Mutating an antibody Fv against a PemK/MazF family toxin

The target is a type II toxin-antitoxin system PemK/MazF family toxin from an Actinomycetes bacterium.

Target sequence: MTMERGELFLAPFTYADLEGVKRRPVCAVSLSEFNRGPDVIVAMVTSSRARLQGPGLGDVLLSDWRSEGLLTASVVRTGRLQTMESRLLSARLGVLSERDAAVGGDALRGVLDLG

Starting heavy and light chains, each numbered sequentially: VH: DVQLQESGPSLVKPSQTLSLTCSVTGDFVTNDHWSWIRKFPGNRLEYMGYVFRNGGTFYNPSLKSRISITRDTSKNQYYLDLNSVTTEDTATYYCANGDVPYWGQGTLVTVSA VL: DIVLTQSPATLSVTPGNSVSLSCRASQSVEDHLHWYQQKSHESPRLLIKYVSELESGIPSRFSGSGSGTDFTLSINSVETEDFGMYFCQQNDGFSMTFGGGTKLEIK

Folding the sequences together gives this model.
């Protein structure tokens, strides 16, 4: 079905020169109409202790991660965007709460300098 | 203070479905994510999957066509179903909670003709 | 999947001596590396979480260090109750994996 902005998924990540796959949470940030196509734009989600303790520009500490389907305290990194094929997103974890989505939208708009 | 107790058959025949129950006390099954982990003969550990606070699931890709994890909030239990078992599924099965898991007692399940 | 390689497979030690157990990850797990002890006929017991955070109730002779791909569990002055299996575990992401274990046995 059509992915919505603010939905959380697992996405496979591969680094160059490696065959390994690490599944990490990502947050869909693109418009529903865009998502009806083959691609989706996602922001990285991390539980890195460094990011939790020292968030940078565009990092959003999720207030409601427990109800959003995440395993532990997490940060949405709106400065780490990727376009991915929608078919590569495997498990739907949940969706950002209203307040986390609002903070995320503001952070993303700020990072992209969209006035 | 959370306690996890596995229950179910100790012997299952090949091609059948292995079904286990985890009874949770000291917390509500809706308040955390809950997993199944197994230990094979020879001490190899493998996570099998999770059921999350919101009821969603995540399965180890190596098992995803055979595994189902469900829960019953009224009984405060969650369950493992593993279809089409073979002798290679003989293992001690643990229920566990958390992303750095605390483990139940474990139950040995033997798959044998 | 991220492969965790533990070495040595078996470590023989006289009580009172100190030991170090190694866990190496096939790719970075940052600080999402944890250590468990499992004695015969018992379930795994969490010792150290996030590389170096000692779990409540675990003796201070246990410690952990490392980052990224290389991690060490140290036991200062091994006691007879410390013999058993030790596993490392990573949870960087949703797909947790475990090392093959190190058996700590009396010399």
């Amino acid at each position: 079905m059509t992915m919505e902005r603010g939905e959380l998924f697992l996405a496979p990540f591969t680094y160059a020169d490696l065959e390994g796959v690490k599944r990490r949470p990502v947050c869909a940030v693109s418009l529903s109409e865009f998502n009806r196509g083959p691609d989706v734009i996602v922001a990285m989600v991390t539980s890195s202790r460094a990011r939790l303790q020292g968030p940078g520009l565009g990092d959003v500490l999720l207030s409601d991660w427990r109800s959003e389907g995440l395993l532990t305290a997490s940060v949405v990194r709106t400065g780490r965007l990727q376009t991915m094929e929608s078919r590569l997103l495997s498990a739907r974890l949940g969706v950002l709460s209203e307040r986390d989505a609002a903070v995320g939208g503001d952070a993303l708009r700020g990072v992209l300098d969209l006035g | 203070d959370v306690q996890l107790q596995e229950s179910g058959p100790s012997l299952v025949k090949p091609s059948q479905t292995l079904s286990l129950t985890c009874s949770v006390t000291g917390d509500f099954v809706t308040n955390d994510h809950w997993s199944w982990i197994r230990k094979f003969p020879g001490n190899r550990l493998e996570y099998m999957g999770y059921v999350f606070r919101n009821g969603g699931t995540f399965y180890n890709p190596s098992l995803k066509s055979r595994i189902s994890i469900t829960r019953d909030t009224s009984k405060n239990q969650y369950y493992l179903d593993l279809n089409s078992v073979t002798t290679e599924d003989t293992a001690t099965y643990y229920c566990a909670n958390g992303d750095v898991p605390y483990w139940g007692q474990g139950t040995l399940v033997t798959v044998s003709a | 999947d991220i492969v965790l390689t533990q070495s040595p497979a078996t470590l023989s030690v006289t009580p009172g001596n100190s030991v170090s157990l190694s866990c190496r990850a096939s790719q970075s797990v940052e600080d999402h590396l944890h250590w468990y002890q499992q004695k015969s006929h018992e379930s795994p017991r969490l010792l150290i979480k996030y590389v170096s955070e000692l779990e409540s109730g675990i003796p201070s002779r246990f410690s952990g260090s490392g980052s990224g791909t290389d991690f060490t569990l140290s036991i200062n002055s091994v006691e007879t109750e410390d013999f058993g299996m030790y596993f490392c575990q990573q949870n960087d992401g949703f797909s947790m994996t475990f090392g093959g274990g190190t058996k700590l046995e009396i010399k």

All structures and binding outcomes here are computed predictions, not measurements.

The first step is heavy Asp32Glu + Pro101Glu, in CDR-H1 and CDR-H3, where neither original residue keeps a steady hold on the target. The binder bearing this pair is predicted to outperform the starting design and becomes the running best. Glu32 forms a salt bridge with target Arg66, while Glu101 makes no lasting contact. Heavy His33 and Asn54 gain hydrogen bonds to the backbone of target Gly69 and Arg92 respectively, and heavy Phe52 shifts from target Leu71 to Ala91. Glutamate's extra length plausibly brings the charge within reach of the arginine, but the two mutations share the credit.

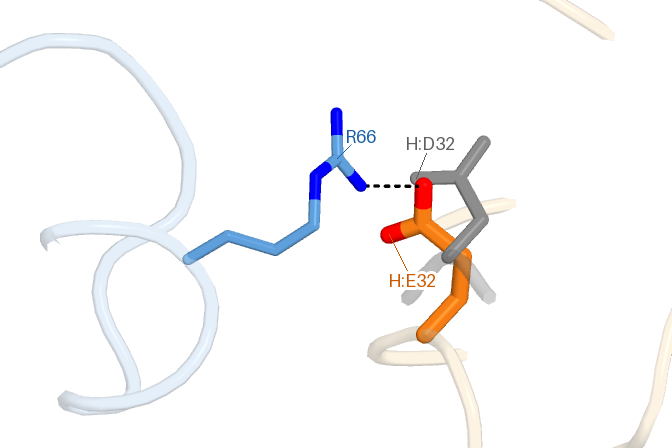
Heavy Asp32Glu beside target Arg66, with the old side chain in gray, the new in orange and target residues in blue. In every panel, a dashed line is a polar contact in that particular model; the description keeps to bonds found in a majority of the models.

Next comes heavy His33Arg. This CDR-H1 histidine rests against target Gly69 and Leu71 and hydrogen-bonds to the Gly69 backbone. The variant is predicted to bind far less tightly than the running best and is dropped. The model cannot place it reliably, so its contacts are unknown. A long, charged side chain may fit poorly where a compact ring lies against the target loop.

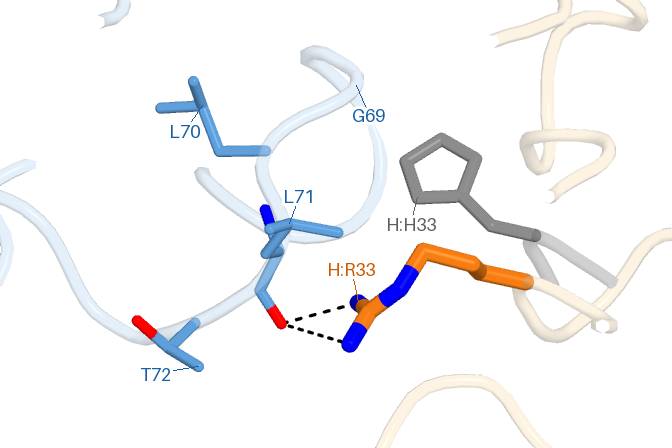
Heavy His33Arg with target Gly69, Leu70, Leu71 and Thr72.

The third step is light Tyr50Ala + Ser95Pro. Tyr50, in CDR-L2, lies against target Arg49, and Ser95, in CDR-L3, grazes target Arg23. Against the running best, this variant loses on predicted affinity and is set aside. Its bound arrangement is too uncertain to interpret. Alanine removes most of the side chain facing Arg49 and proline constrains the loop backbone, so either could be responsible.

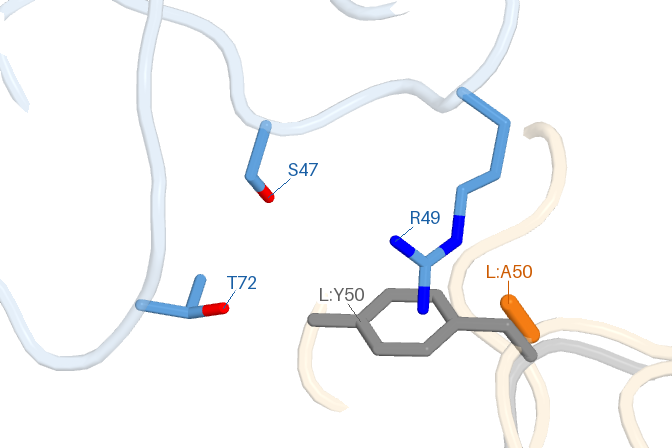
Light Tyr50Ala with target Ser47, Arg49 and Thr72.

Heavy Thr30Asp changes a CDR-H1 residue that has no stable contact with the target. The binder bearing it performs like the running best in the model, and threonine stays. The aspartate finds no partner either, which suggests that added negative charge does little this far from the target.

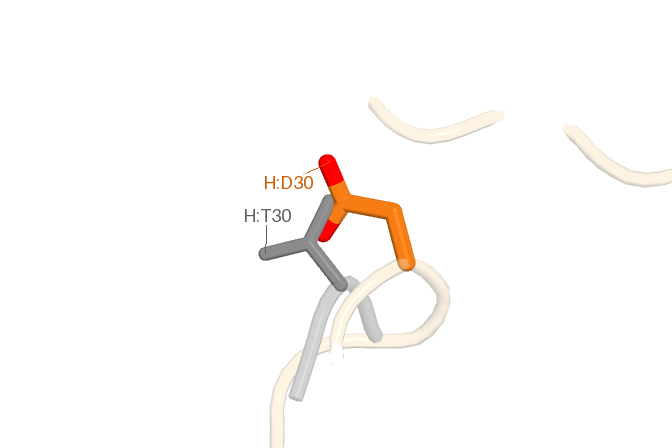
Heavy Thr30Asp, with no target residue near enough to draw.

Light Ser95Asp returns to the serine that brushes target Arg23, this time alone. The variant is predicted to bind more tightly than the running best and replaces it. Asp95 sits against Arg23 and hydrogen-bonds to its backbone, while heavy Arg53 loses contact with target Arg66. The likely gain is a firmer hold on the target strand. A carboxylate is a good acceptor for a backbone NH and suits the basic stretch from Lys22 to Arg24, although no new salt bridge appears.

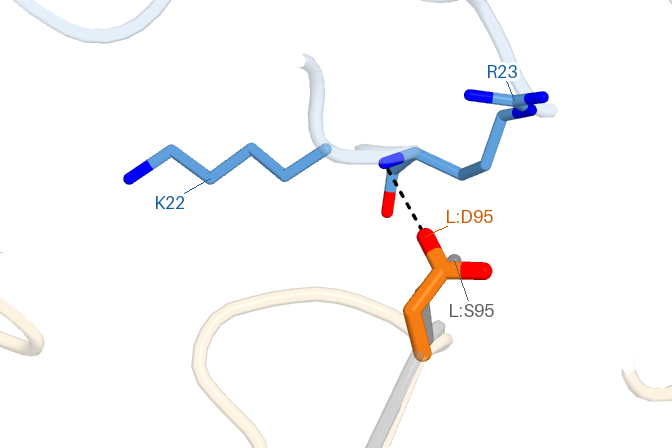
Light Ser95Asp with target Lys22 and Arg23.

The sixth step combines heavy Asp99Ser + light Asn91Thr, one in each CDR3. In the running best, heavy Asp99 only skims target Leu71, and light Asn91 has no consistent contact. This variant wins on predicted affinity, and both mutations are carried forward. Ser99 still just skims Leu71 and Thr91 remains unengaged, though light Gln27 gains a hydrogen bond to the backbone of target Ala16. Removing a charge beside a leucine may help, but the local contacts do not explain the gain, and neither mutation is tested alone.

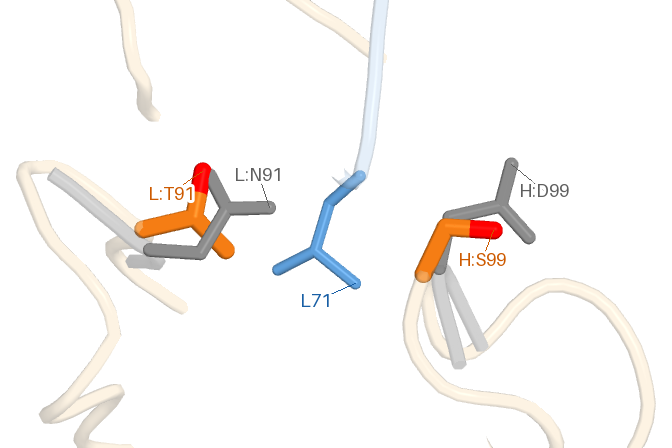
Heavy Asp99Ser + light Asn91Thr with target Leu71.

Light Asp31Thr + Phe94Asn follows. Asp31, in CDR-L1, lies against target Arg49 and hydrogen-bonds to its backbone. Phe94, in CDR-L3, nestles among target Leu10, Pro25, Leu71 and Leu93, and its backbone bonds to that of target Arg23. The binder bearing both is predicted to underperform the running best by a wide margin and is discarded. Thr31 retains only a glancing contact with Arg49. Asn94 keeps the backbone bond and still meets Leu10 and Leu71, but no longer reaches Pro25 or Leu93, and the contacts of heavy His33 and Phe52 rearrange. A smaller, polar amide is probably a poor filler for this hydrophobic patch, though the weakened hold on Arg49 may matter too.

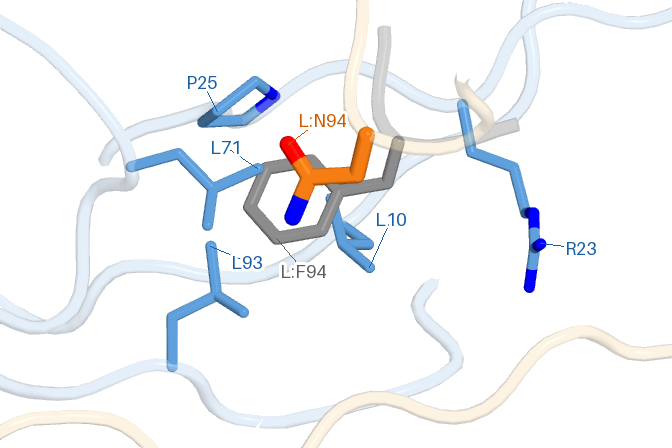
Light Phe94Asn with target Leu10, Arg23, Pro25, Leu71 and Leu93.

Heavy Ser99Tyr puts a large ring where the serine lightly touches target Leu71. The variant is expected to bind far less tightly than the running best, so serine remains. Tyr99 does make fuller contact, with both Leu71 and Thr72 of the target, so the contacts alone do not account for the loss. The ring may crowd the interface or strain the short CDR-H3 loop. More contact does not necessarily mean a better fit.

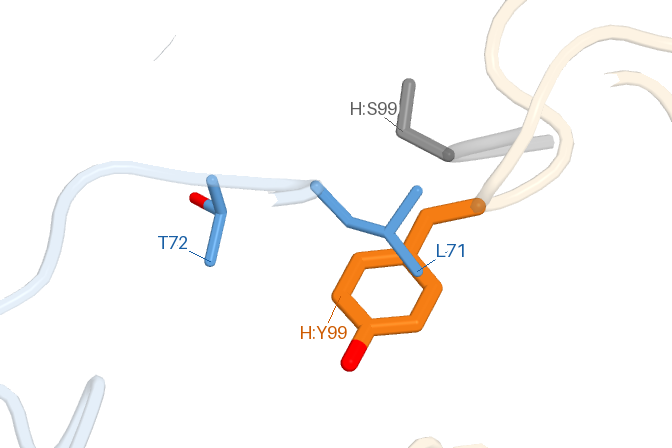
Heavy Ser99Tyr with target Leu71 and Thr72.

The ninth step is heavy Gly55Asp + light Val51Ala, at CDR2 positions that do not steadily engage the target. Against the running best, the variant ties on predicted affinity and is not adopted. Both new residues also stay out of the interface, which probably explains the tie. Heavy Arg53 picks up a hydrogen bond to the backbone of target Arg66, with no evident net benefit.

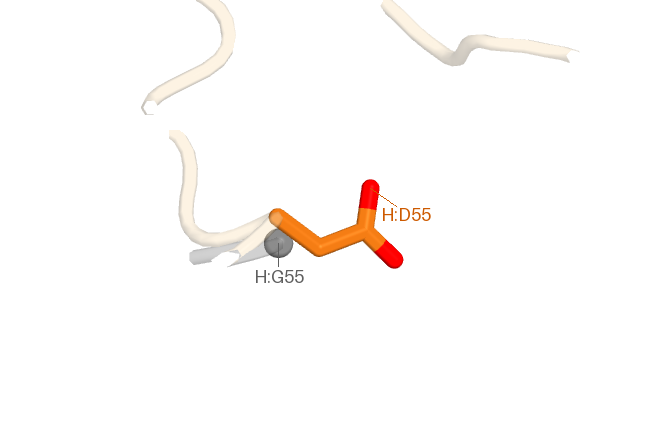
Heavy Gly55Asp, with no target residue within drawing range.

Light Glu30Asp shortens a CDR-L1 side chain that brushes target Ser48. The binder bearing it is predicted to perform like the running best, which keeps its glutamate. Asp30 has the same charge and the same faint contact, so side-chain length seems to matter little here.

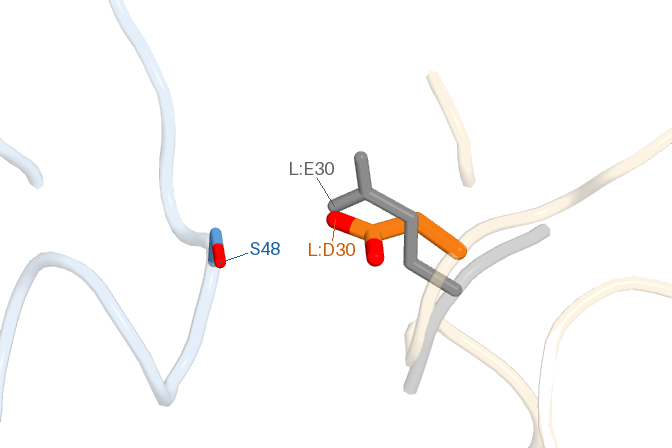
Light Glu30Asp beside target Ser48.

Light Tyr50Lys replaces the ring that lies against target Arg49. In the model, the variant binds about as tightly as the running best, and tyrosine is retained. Lys50 rests against target Ser47 and hydrogen-bonds to its backbone, while its own backbone bonds to Arg49. Light Ser52 also gains a hydrogen bond to Arg49, and light Asp31 meets target Ser48. These contacts may offset the lost ring and the positive charge placed near an arginine. An aromatic residue therefore appears dispensable if its replacement can make other contacts.

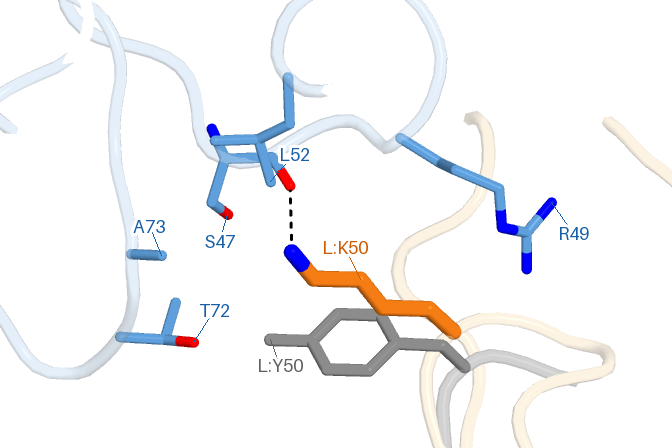
Light Tyr50Lys with target Ser47, Arg49, Leu52, Thr72 and Ala73.

The twelfth step is heavy Phe52Ser, at the CDR-H2 ring that covers target Ala91 and Leu93. Against the running best, this variant loses heavily on predicted affinity and is dropped. Ser52 makes no sustained contact. The hydrogen bonds from heavy Asn54 to target Arg92 and from light Gln27 to target Ala16 also disappear, though heavy His33 gains one to the target Leu70 backbone. As a single mutation, this is good evidence that the phenylalanine matters, probably by burying nonpolar surface and steadying the loop that carries Asn54.

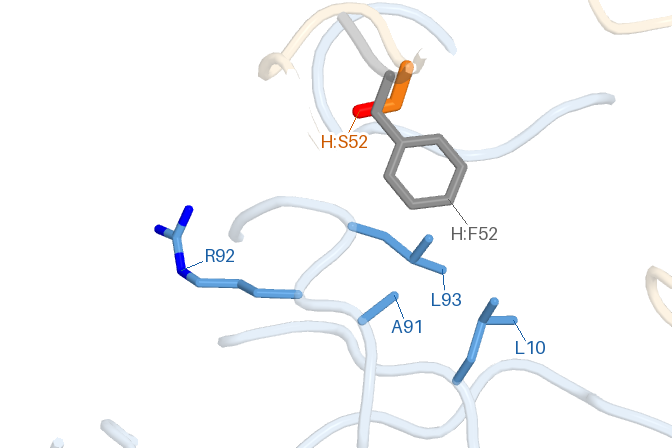
Heavy Phe52Ser with target Leu10, Ala91, Arg92 and Leu93.

Light Asp92Trp changes the CDR-L3 residue that forms salt bridges with target Lys22 and Arg24. The binder bearing it is predicted to underperform the running best and is not kept. Trp92 lies along both basic residues, and its backbone hydrogen-bonds to Arg24, but the salt bridges are gone. Light Gln27 switches its hydrogen bond from target Ala16 to Lys22, and light His32 loses contact with target Ser48. It seems that a ring against these side chains cannot make up for pairing with their charges.

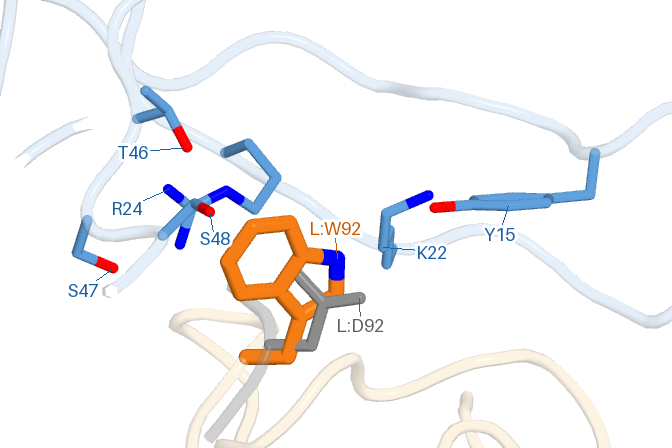
Light Asp92Trp with target Tyr15, Lys22, Arg24, Thr46, Ser47 and Ser48.

Next is heavy Arg53Lys + light Gly93Asp. Heavy Arg53, in CDR-H2, leans on target Ser67, while light Gly93, in CDR-L3, grazes target Arg23 and Arg24. The variant is expected to bind about as tightly as the running best, which stands. Lys53 hydrogen-bonds to the backbone of target Arg66, and Asp93 meets target Lys22 and bonds to the Arg23 backbone. Other light-chain residues add contacts along that strand. However, heavy Glu32 loses its salt bridge to Arg66, and light Ile2 and Gln27 come away from target Tyr15. The gains and losses may simply cancel.

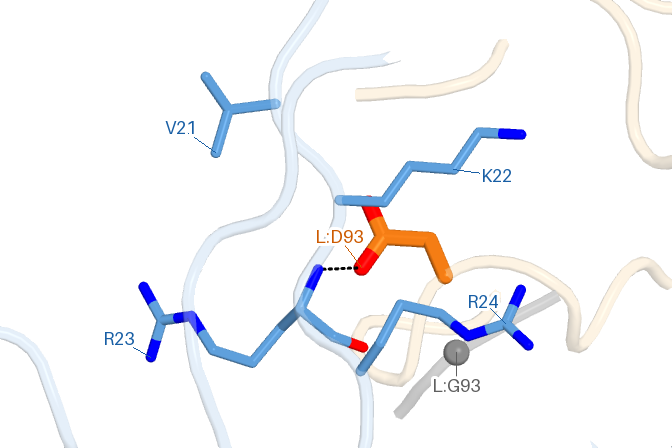
Light Gly93Asp with target Val21, Lys22, Arg23 and Arg24.

Heavy Asn31Ser + Gly56Ile alters CDR-H1 and CDR-H2 residues that have no persistent target contact. Against the running best, the variant loses by a large margin on predicted affinity and is discarded. Ser31 just reaches target Arg66, and Ile56 just reaches target Arg92. Heavy His33 and Arg53 gain hydrogen bonds to the target backbone, but heavy Phe52 loses Ala91. These small shifts hardly explain so large a drop. Gly56 may allow a turn that a branched isoleucine cannot adopt, although Asn31Ser could equally be at fault.

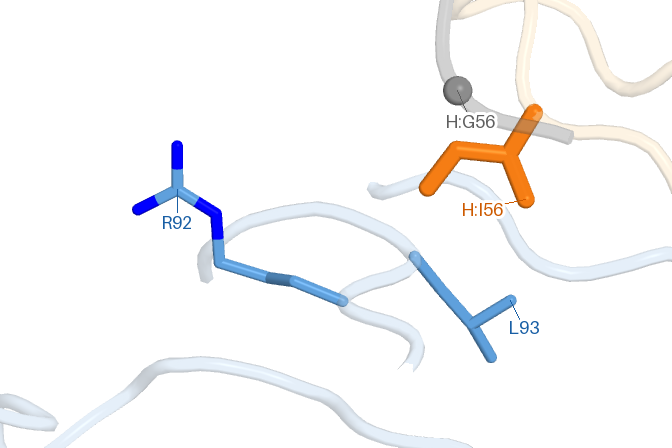
Heavy Gly56Ile with target Arg92 and Leu93.

Light Gln27Trp changes the CDR-L1 glutamine that rests against target Tyr15 and hydrogen-bonds to the Ala16 backbone. The binder bearing it is predicted to outperform the running best and takes its place. Trp27 gives up that bond but lies against both Tyr15 and Ala16, and the backbones of light framework residues Asp1 and Ile2 now hydrogen-bond to Tyr15. The broad indole probably covers this aromatic and nonpolar patch better than an amide does, and may help seat the light chain's N-terminus.

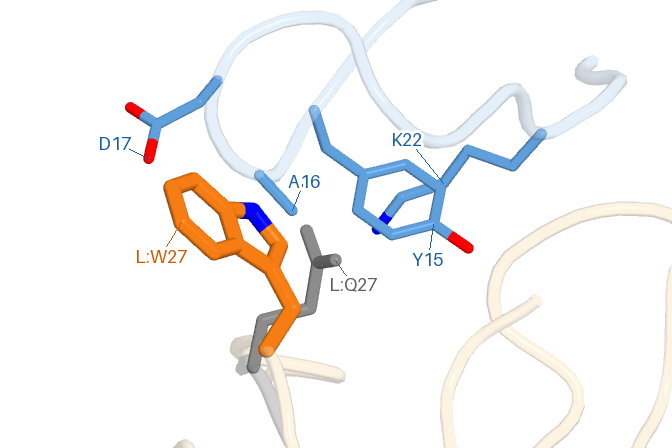
Light Gln27Trp with target Tyr15, Ala16, Asp17 and Lys22.

That design is the best overall, carrying heavy Asp32Glu + Asp99Ser + Pro101Glu and light Gln27Trp + Asn91Thr + Ser95Asp. It is predicted to bind far better than the start, and its interface is modelled with confidence.

Final sequences: VH: DVQLQESGPSLVKPSQTLSLTCSVTGDFVTNEHWSWIRKFPGNRLEYMGYVFRNGGTFYNPSLKSRISITRDTSKNQYYLDLNSVTTEDTATYYCANGSVEYWGQGTLVTVSA VL: DIVLTQSPATLSVTPGNSVSLSCRASWSVEDHLHWYQQKSHESPRLLIKYVSELESGIPSRFSGSGSGTDFTLSINSVETEDFGMYFCQQTDGFDMTFGGGTKLEIK

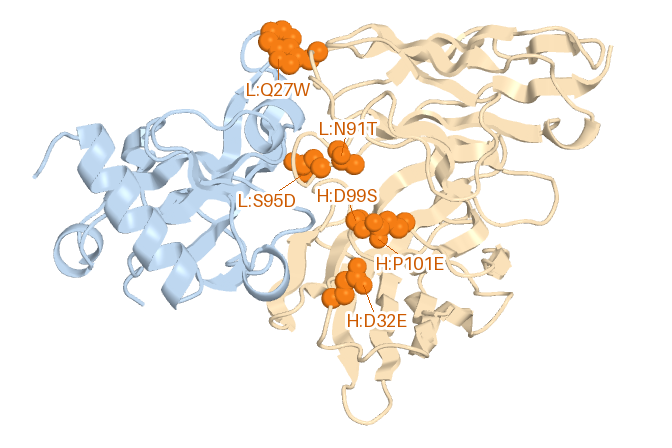
The whole final complex, with the target in pale blue, the binder in pale orange and side chains that differ from the start as orange spheres.

Against this target, the predictions favor aromatic side chains on the nonpolar surfaces: heavy Phe52 on target Ala91 and Leu93, and light Trp27 on target Tyr15 and Ala16. Light Phe94 among target Leu10, Pro25, Leu71 and Leu93 also looks worth keeping, though it is only changed as part of a pair. Along the target's basic strand they favor acids, with light Asp92 bridging Lys22 and Arg24 and light Asp95 holding the Arg23 backbone. Light Asp31, Tyr50 and Glu53 surround target Arg49, and lysine is tolerated at light 50. Heavy Glu32 is a less certain asset, since its salt bridge to target Arg66 is not a steady feature of the final model.

Beside target Gly69 and Leu71, the predictions favor modest side chains, namely heavy His33 and Ser99. They argue against arginine at heavy 33, tyrosine at heavy 99, shrinking heavy Phe52 to serine and trading the charge of light Asp92 for bulk. The substitutions tried at heavy 30 and 55 and light 30 and 51 make little predicted difference, but the loss with heavy Asn31Ser + Gly56Ile warns that a residue without target contacts is not always free to change.